# Designing a minibinder against a TetR family regulator

The target is a TetR family transcriptional regulator from Actinomycetes.

Target sequence: MPRAGLTPDVLVDIALDILDETGEVSLAKIAARANVATPSLYKHIANLAQLRELIAIRATDQLNEQITEASLGRSGPEAIRAAMTAWRRYVLEYPHRYAAIPLEPLSDPALAEAGDRLMRTAGSVFRRFELTSDELVHAIRALRVIVHGFSTLEAGGGFGLPQDLDRSFAKLIDMYLASLPSH

Starting binder sequence: MSLYSKLSPKQKEQFDRAMDIILEAVNVNLKDVIKELEKILEEQGYDEDDDDSFVITEEDLKRLIEKFSQ

Predicted starting complex, target first:
């Protein structure tokens, strides 16, 4: 029976599930999960690099969606706290998806556009602070470093001591919010 | 109809593993790797009733990776 409706988006959905389960992208496992012959995948994706780009775009947009949803209806420090907490939650729930998002400057236009959407969402939580363009760049950089650094250390088991990590993260948020200009 | 569809489960597993290894080692189009693996199948005169009639060797993999790296 032909598999109607198999598209790159469906293949990425399957790839994300396999990535969550195994930490790897495998064409053979994608084909098996989709109940298609492995060679038939060429009809939908040209090469593994293209598939990895599609996964990265999807993971970036999922992170963006979770931050947007968490900050909806909030403003000022409350919006920032919600955004940082949602970002941490995504990394903890989907560590392999998050790892698929490249850290380097984005040269691929579609991936760069997804990253721009995420940065615009991050910027929107500062609306009430009336930051200059310069201040906003530095505020977003600091937010990213704090959440990325804490969350990836946490997901990777980098905190060996038994003290409550929720408290540690909350203290970092408090310190960060105190650093923002009051206008 | 496709050559792949005629393979036994063990032969399909070999084909799939070879694809994963080559595509992970070299950024190359799926279609080109599939074509080369099918050539190996045809050259060996595979027999779907004999799992050992088609074997993708480590030497085959090294040769293809080198070919696609040039």
């Amino acid at each position: 029976m032909p598999r109607a409706g198999l598209t790159p988006d469906v293949l990425v959905d399957i790839a994300l599930d396999i990535l969550d389960e195994t930490g790897e992208v495998s064409l053979a496992k994608i084909a098996a999960r989709a109940n298609v012959a492995t060679p038939s995948l060429y009809k939908h994706i040209a090469n593994l690099a293209q598939l990895r780009e599609l996964i990265a775009i999807r993971a970036t947009d999922q992170l963006n969606e979770q931050i947007t949803e968490a900050s909806l209806g909030r403003s000022g420090p409350e919006a920032i706290r919600a955004a940082m907490t949602a970002w941490r939650r995504y990394v903890l729930e989907y560590p392999h998806r998050y790892a698929a998002i490249p850290l380097e400057p984005l040269s691929d236009p579609a991936l760069a556009e997804a990253g721009d959407r995420l940065m615009r969402t991050a910027g929107s939580v500062f609306r009430r602070f009336e930051l200059t363009s310069d201040e906003l760049v530095h505020a977003i950089r600091a937010l990213r470093v704090i959440v990325h650094g804490f969350s990836t250390l946490e997901a990777g088991g980098g905190f060996g001591l038994p003290q409550d990590l929720d408290r540690s993260f909350a203290k970092l948020i408090d310190m960060y919010l105190a650093s923002l200009p009051s206008h | 109809m496709s050559l792949y569809s005629k393979l036994s489960p063990k032969q399909k597993e070999q084909f799939d593993r070879a694809m994963d290894i080559i595509l992970e080692a070299v950024n190359v189009n799926l279609k080109d790797v599939i074509k080369e693996l099918e050539k190996i199948l045809e050259e060996q005169g595979y027999d779907e009733d004999d799992d050992d009639s088609f074997v993708i060797t480590e030497e085959d993999l090294k040769r293809l990776i080198e070919k696609f790296s040039q």

All structures and binding outcomes here are computed predictions, and none has been measured in an experiment.

## Design 1

The mutation p.Ile40Leu exchanges isomers in the binder's second helix, where Ile40 has no steady contact with the target.

It is predicted to be harmless but brings no gain, so the starting design stays. Leu40 makes no steady contact either, which probably explains the tie.

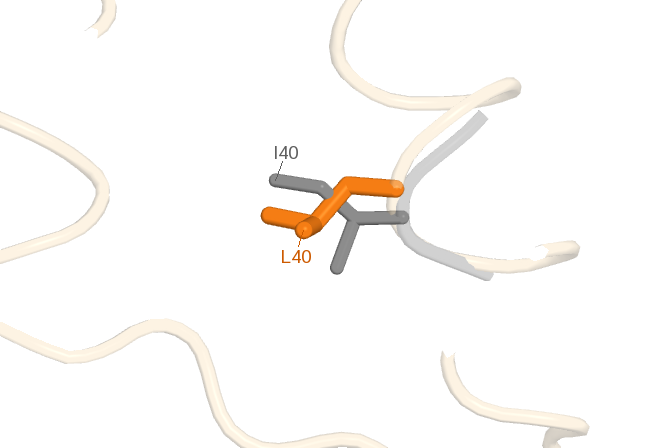
The binder's p.Ile40Leu has no target residue near enough to draw; close-ups show old side chains in gray, new ones in orange and target residues in blue. The close-ups each come from a single predicted structure, whose polar contacts are dashed; only those that persist from model to model count as bonds in the text.

## Design 2

This design combines p.Phe15Asp, p.Leu23Val and p.Glu24Asp in the first helix with p.Lys31Arg in the second. Binder Phe15 rests on target Pro39, Leu23 grazes target Leu27 and Leu48, Glu24 forms a salt bridge with target Arg52, and Lys31 lies against target Tyr42.

The set is predicted to be very harmful and is dropped. No reliable binding pose emerges. Replacing a nonpolar ring with a charge while shortening other side chains may undo the fit, but no single mutation can be blamed.

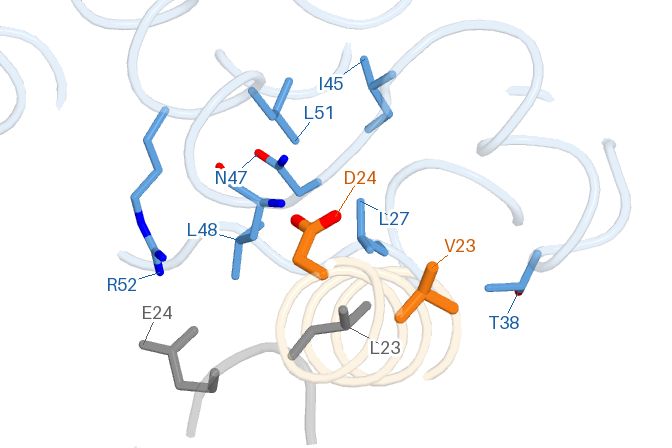
Binder p.Glu24Asp and p.Leu23Val are overlaid on the earlier pose, near target Leu27, Leu48 and Arg52.

## Design 3

Binder Tyr4, in a loop near the N-terminus, packs against target Ala37 and Pro39. Here it undergoes p.Tyr4Glu.

This lone mutation is predicted to be severely harmful, and Tyr4 stays. The binder no longer has a dependable placement. Aromatic rings stack well on proline, and a charged glutamate is probably a poor cover for this nonpolar patch.

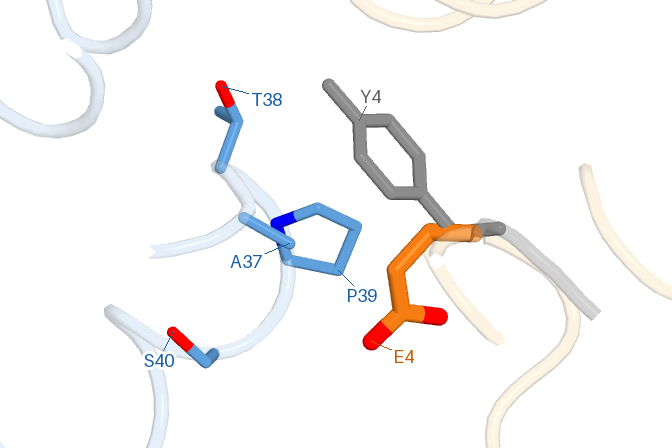
Binder p.Tyr4Glu is shown with target Ala37, Thr38, Pro39 and Ser40.

## Design 4

The mutation p.Leu23Gln puts an amide in the first helix, where binder Leu23 only brushes target Leu27 and Leu48.

The change is predicted to be helpful, giving a new best design so far. Gln23 packs against target Leu27, Asn47 and Leu48 and hydrogen-bonds to the backbone of Leu48. Binder Asn27 gains a hydrogen bond to target Asn47, while binder Leu30 trades packing on target Leu27 for Ala46. Glutamine likely suits the site because its stem can pack while its tip reaches a polar backbone group.

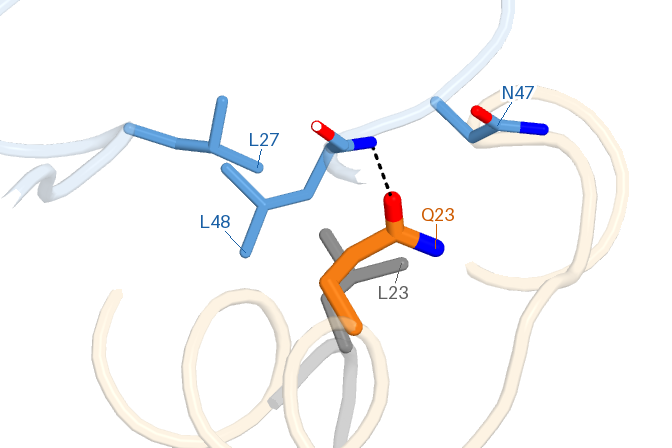
Binder p.Leu23Gln is shown with target Leu27, Asn47 and Leu48.

## Design 5

Next come p.Met19Ile in the first helix and p.Lys31Phe in the second. In the best design so far, binder Met19 has no steady target contact, and Lys31 lies against target Tyr42.

Together they are predicted to be helpful, and both are carried forward. Ile19 lightly touches target Leu27, Thr38 and Pro39, and Phe31 packs on Tyr42. Binder Leu30 regains target Leu27 but stops packing on Ile45, Ala46 and Asn47. An aromatic partner may suit Tyr42 better than lysine does, although the gain could come from either mutation.

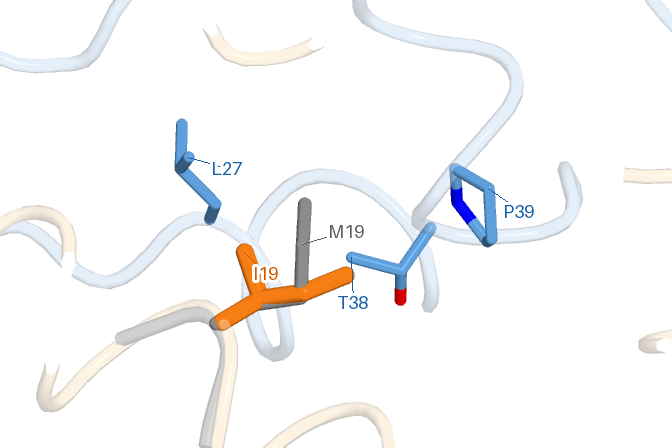
Binder p.Met19Ile is shown with target Leu27, Thr38 and Pro39.

## Design 6

This design makes p.Asn29Pro, p.Glu48Pro and p.Thr57Ser in binder loops, plus p.Leu41Ala in the second helix. Asn29 skims target Ala46 and Asn47, and the other residues have no steady target contact.

The combination is predicted to be helpful and becomes the best design so far. Pro29 skims the same residues, the other new side chains still lack steady contacts, and binder Ile19 now packs on target Thr38. These contacts explain little. The prolines might stiffen their loops, but their effect is not isolated.

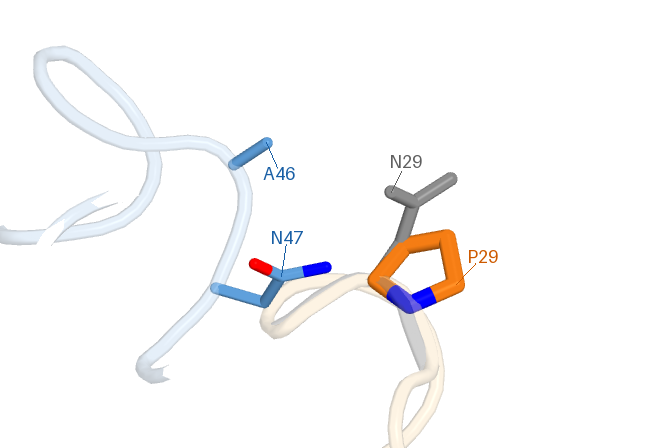
Binder p.Asn29Pro is shown with target Ala46 and Asn47.

## Design 7

Here p.Asp20Ala in the first helix joins p.Leu30Val in the second. Binder Asp20 packs against and hydrogen-bonds to target Ser26, and also bonds to the backbone of target Leu27 and Ala28. Binder Leu30 packs against target Leu27, Leu41 and Tyr42, with a backbone-to-backbone hydrogen bond to Ala46.

The pair is predicted to be highly harmful and is discarded. No credible pose is found. Alanine cannot make aspartate's side-chain hydrogen bonds, and valine has less reach than leucine; either could be responsible.

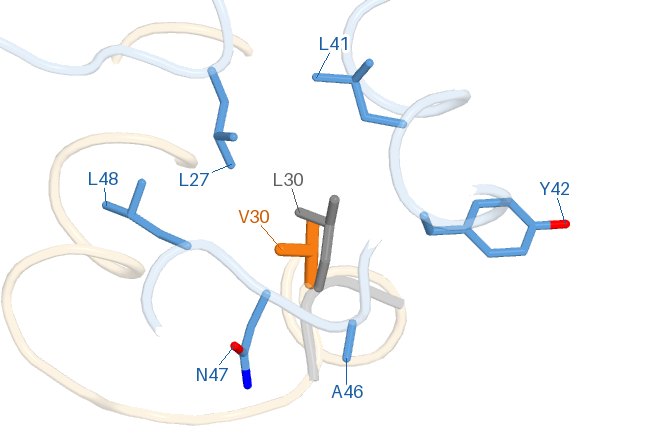
Binder p.Leu30Val is overlaid on the earlier pose, near target Leu27, Leu41, Tyr42 and Ala46.

## Design 8

The mutations are p.Tyr4Trp, p.Phe15Gln, p.Val28Ala and p.Leu30His. Binder Tyr4 and Phe15 share target Pro39, Val28 in a loop grazes target Ala46 and Asn47, and Leu30 sits against target Leu27, Leu41 and Tyr42.

Predicted to be very harmful, the set is not kept. The binder's position becomes uncertain. Polar replacements at nonpolar contacts are a plausible cause, so this does not show whether tryptophan alone would be tolerated.

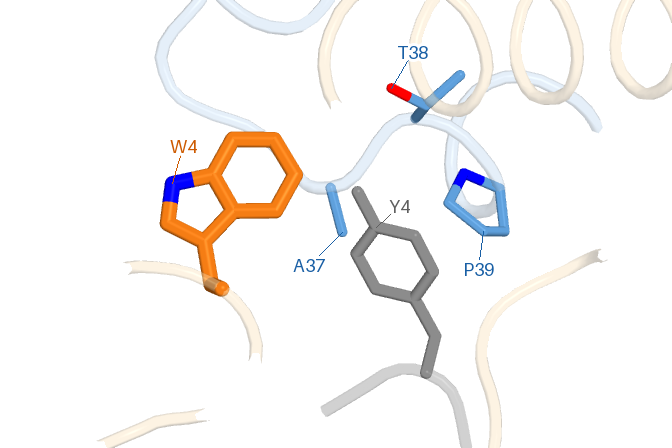
Binder p.Tyr4Trp is overlaid on the earlier pose, near target Ala37, Thr38 and Pro39.

## Design 9

The mutation p.Asp20Thr alters the binder residue that hydrogen-bonds to target Ser26 and the backbone of Leu27 and Ala28.

Even alone it is predicted to be strongly harmful, so Asp20 remains. Thr20 makes no steady contact. Packing is also lost between binder Phe15 and target Pro39, binder Ile19 and target Thr38, and binder Leu30 and target Leu27. A carboxylate at just this reach can accept hydrogen bonds from neighboring backbone NH groups, and it appears to anchor the wider interface.

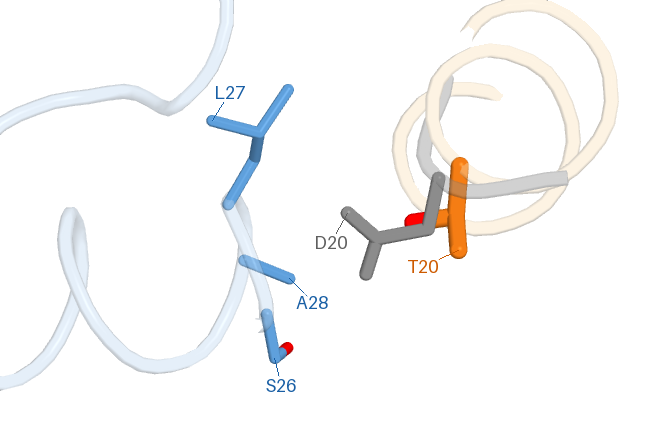
Binder p.Asp20Thr is shown with target Ser26, Leu27 and Ala28.

## Design 10

This design carries p.Asp16Glu, p.Ile19Gly, p.Glu24Ala and p.Phe31Pro, all in helices. Binder Asp16 packs on target Ala28 and Thr38 and hydrogen-bonds to the latter, which Ile19 also touches. Glu24 meets target Leu48 and Arg52, and Phe31 meets target Tyr42.

The prediction is that they are very harmful, and none is retained. No convincing pose remains. Glycine and proline tend to destabilize helices, and alanine cannot form a salt bridge, so several causes are possible.

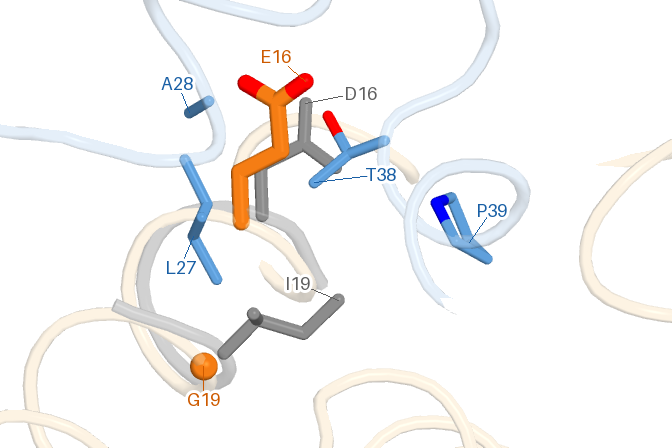
Binder p.Asp16Glu and p.Ile19Gly are overlaid on the earlier pose, near target Leu27, Ala28, Thr38 and Pro39.

## Design 11

Binder Asn27, in the loop between the first and second helices, hydrogen-bonds to target Asn47. The mutation is p.Asn27Phe.

It is predicted to be harmful, though less so than p.Asp20Thr, and Asn27 is kept. Phe27 packs on target Ala49, and the hydrogen bond disappears. The new nonpolar contact apparently does not repay that loss.

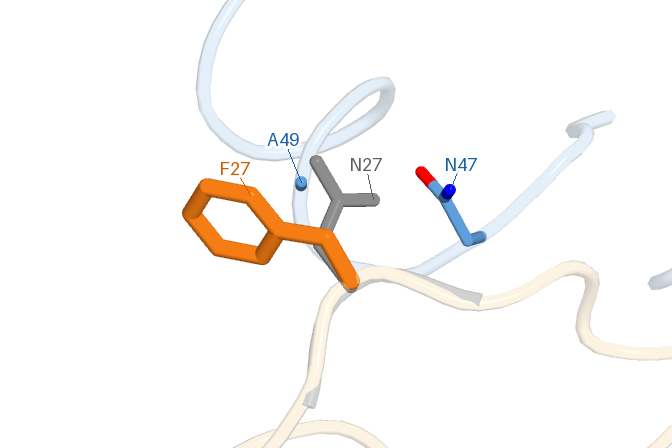
Binder p.Asn27Phe is shown with target Asn47 and Ala49.

## Design 12

Now p.Asp20Glu is paired with p.Leu30Ala. Binder Asp20 holds the target's Ser26 to Ala28 stretch, while Leu30 nestles against target Leu27, Leu41 and Tyr42.

This pairing is predicted to be severely harmful and is set aside. It yields no trustworthy pose. Glutamate keeps the charge but may overshoot the hydrogen-bonding site, and alanine probably leaves a gap; their effects cannot be separated.

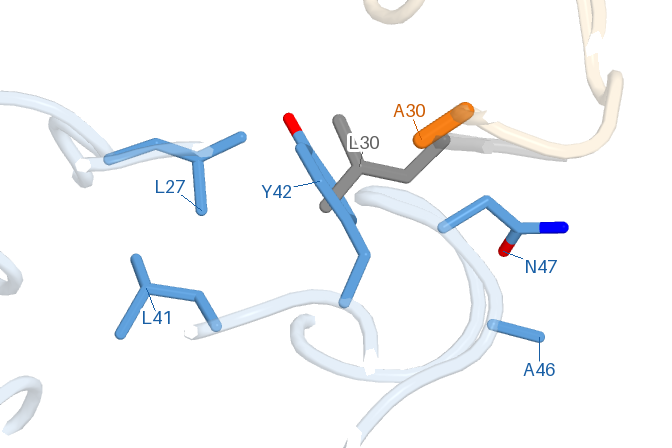
Binder p.Leu30Ala is shown with target Leu27, Leu41, Tyr42, Ala46 and Asn47.

## Design 13

The mutations are p.Glu24Asp and p.Ile34Phe. Binder Glu24 packs on target Leu48 and forms a salt bridge with Arg52. Binder Ile34, in the second helix, packs on target Pro39 and Tyr42.

The two are predicted to be very harmful, leaving the best design so far unchanged. Asp24 keeps the salt bridge but loses Leu48, and Phe34 contacts Thr38 and Pro39 but not Tyr42. Binder Phe15 loses target Pro39, and Asp16 stops packing on Thr38. The larger ring may crowd these neighbors, though the shorter acid could also contribute.

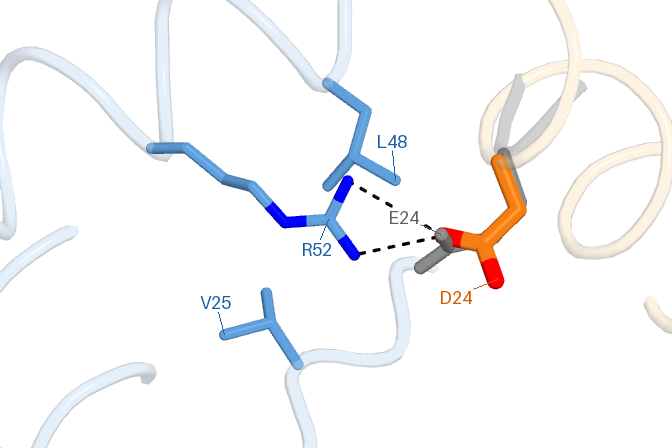
Binder p.Glu24Asp is shown with target Val25, Leu48 and Arg52.

## Design 14

This design brings together p.Tyr4Leu, p.Phe15Val, p.Asp20Phe and p.Pro29Met. Binder Tyr4 and Phe15 cover target Pro39, Asp20 bonds to target Ser26 and the adjoining backbone, and Pro29 brushes target Ala46 and Asn47.

The group is predicted to be highly harmful and is not adopted. The binder finds no dependable pose. Given design 9, losing Asp20 might be enough, and removing both rings from Pro39 may add to the cost.

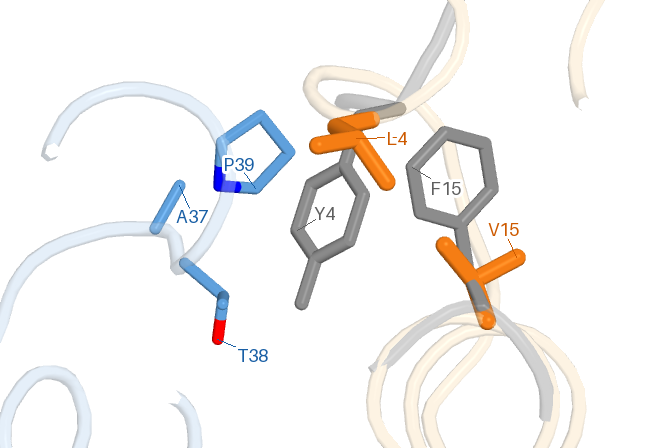
Binder p.Tyr4Leu and p.Phe15Val are overlaid on the earlier pose, near target Ala37, Thr38 and Pro39.

## Design 15

The mutations are p.Glu24Tyr, p.Pro29Tyr, p.Leu30Tyr and p.Ile34Arg. Binder Glu24 pairs with target Arg52, Pro29 lightly touches target Ala46 and Asn47, and Leu30 and Ile34 both pack against target Tyr42.

These are predicted to be very harmful, and the best design so far stands. No reliable pose appears. Likely contributors include the missing acid, extra bulk at position 30 and a charge at a nonpolar contact.

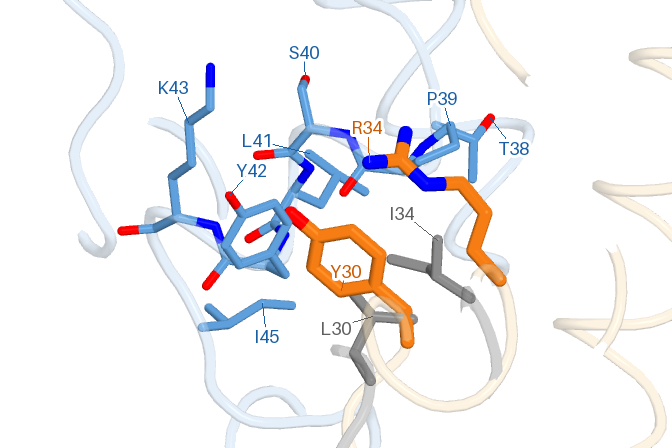
Binder p.Leu30Tyr and p.Ile34Arg are overlaid on the earlier pose, near target Pro39, Leu41 and Tyr42.

## The best design overall

Design 6 is the best, with a confidently modelled interface and far better predicted binding than the start. It carries p.Met19Ile, p.Leu23Gln, p.Asn29Pro, p.Lys31Phe, p.Leu41Ala, p.Glu48Pro and p.Thr57Ser.

Final binder sequence: MSLYSKLSPKQKEQFDRAIDIIQEAVNVPLFDVIKELEKIAEEQGYDPDDDDSFVISEEDLKRLIEKFSQ

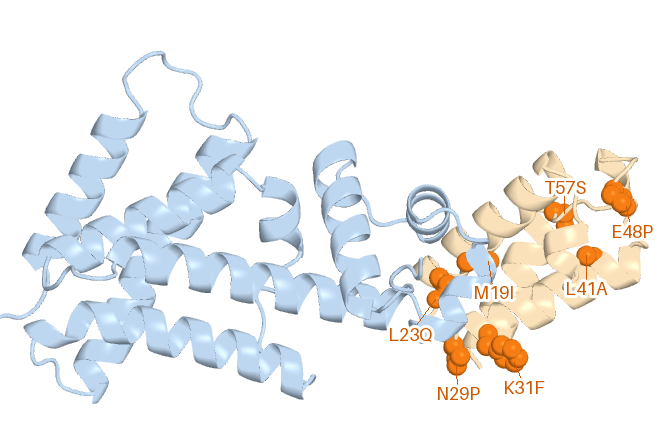
The final complex shows the target in pale blue and the binder in pale orange, with side chains that differ from the start as orange spheres.

## What this target wants from a binder

The predictions favor precisely placed polar groups: binder Asp20 against target Ser26 to Ala28, Gln23 at the backbone of target Leu48, and Asn27 beside target Asn47. Single mutations support each of these. Binder Asp16 at target Thr38 and Glu24 at target Arg52 add acidic contacts, but were changed only in combinations.

They also favor nonpolar cover for the target helix spanning Thr38 to Tyr42. This comes from aromatic rings at binder positions 4, 15 and 31 and aliphatic side chains at 19, 30 and 34. Of these, only Tyr4 was tested alone.

The clearest things to avoid are an acid at binder position 4, loss of aspartate at 20, and a nonpolar ring in place of the amide at 27. Less certainly, the predictions disfavor resizing Leu30 or Ile34, making the nonpolar contacts polar, and putting glycine or proline in the binding helices.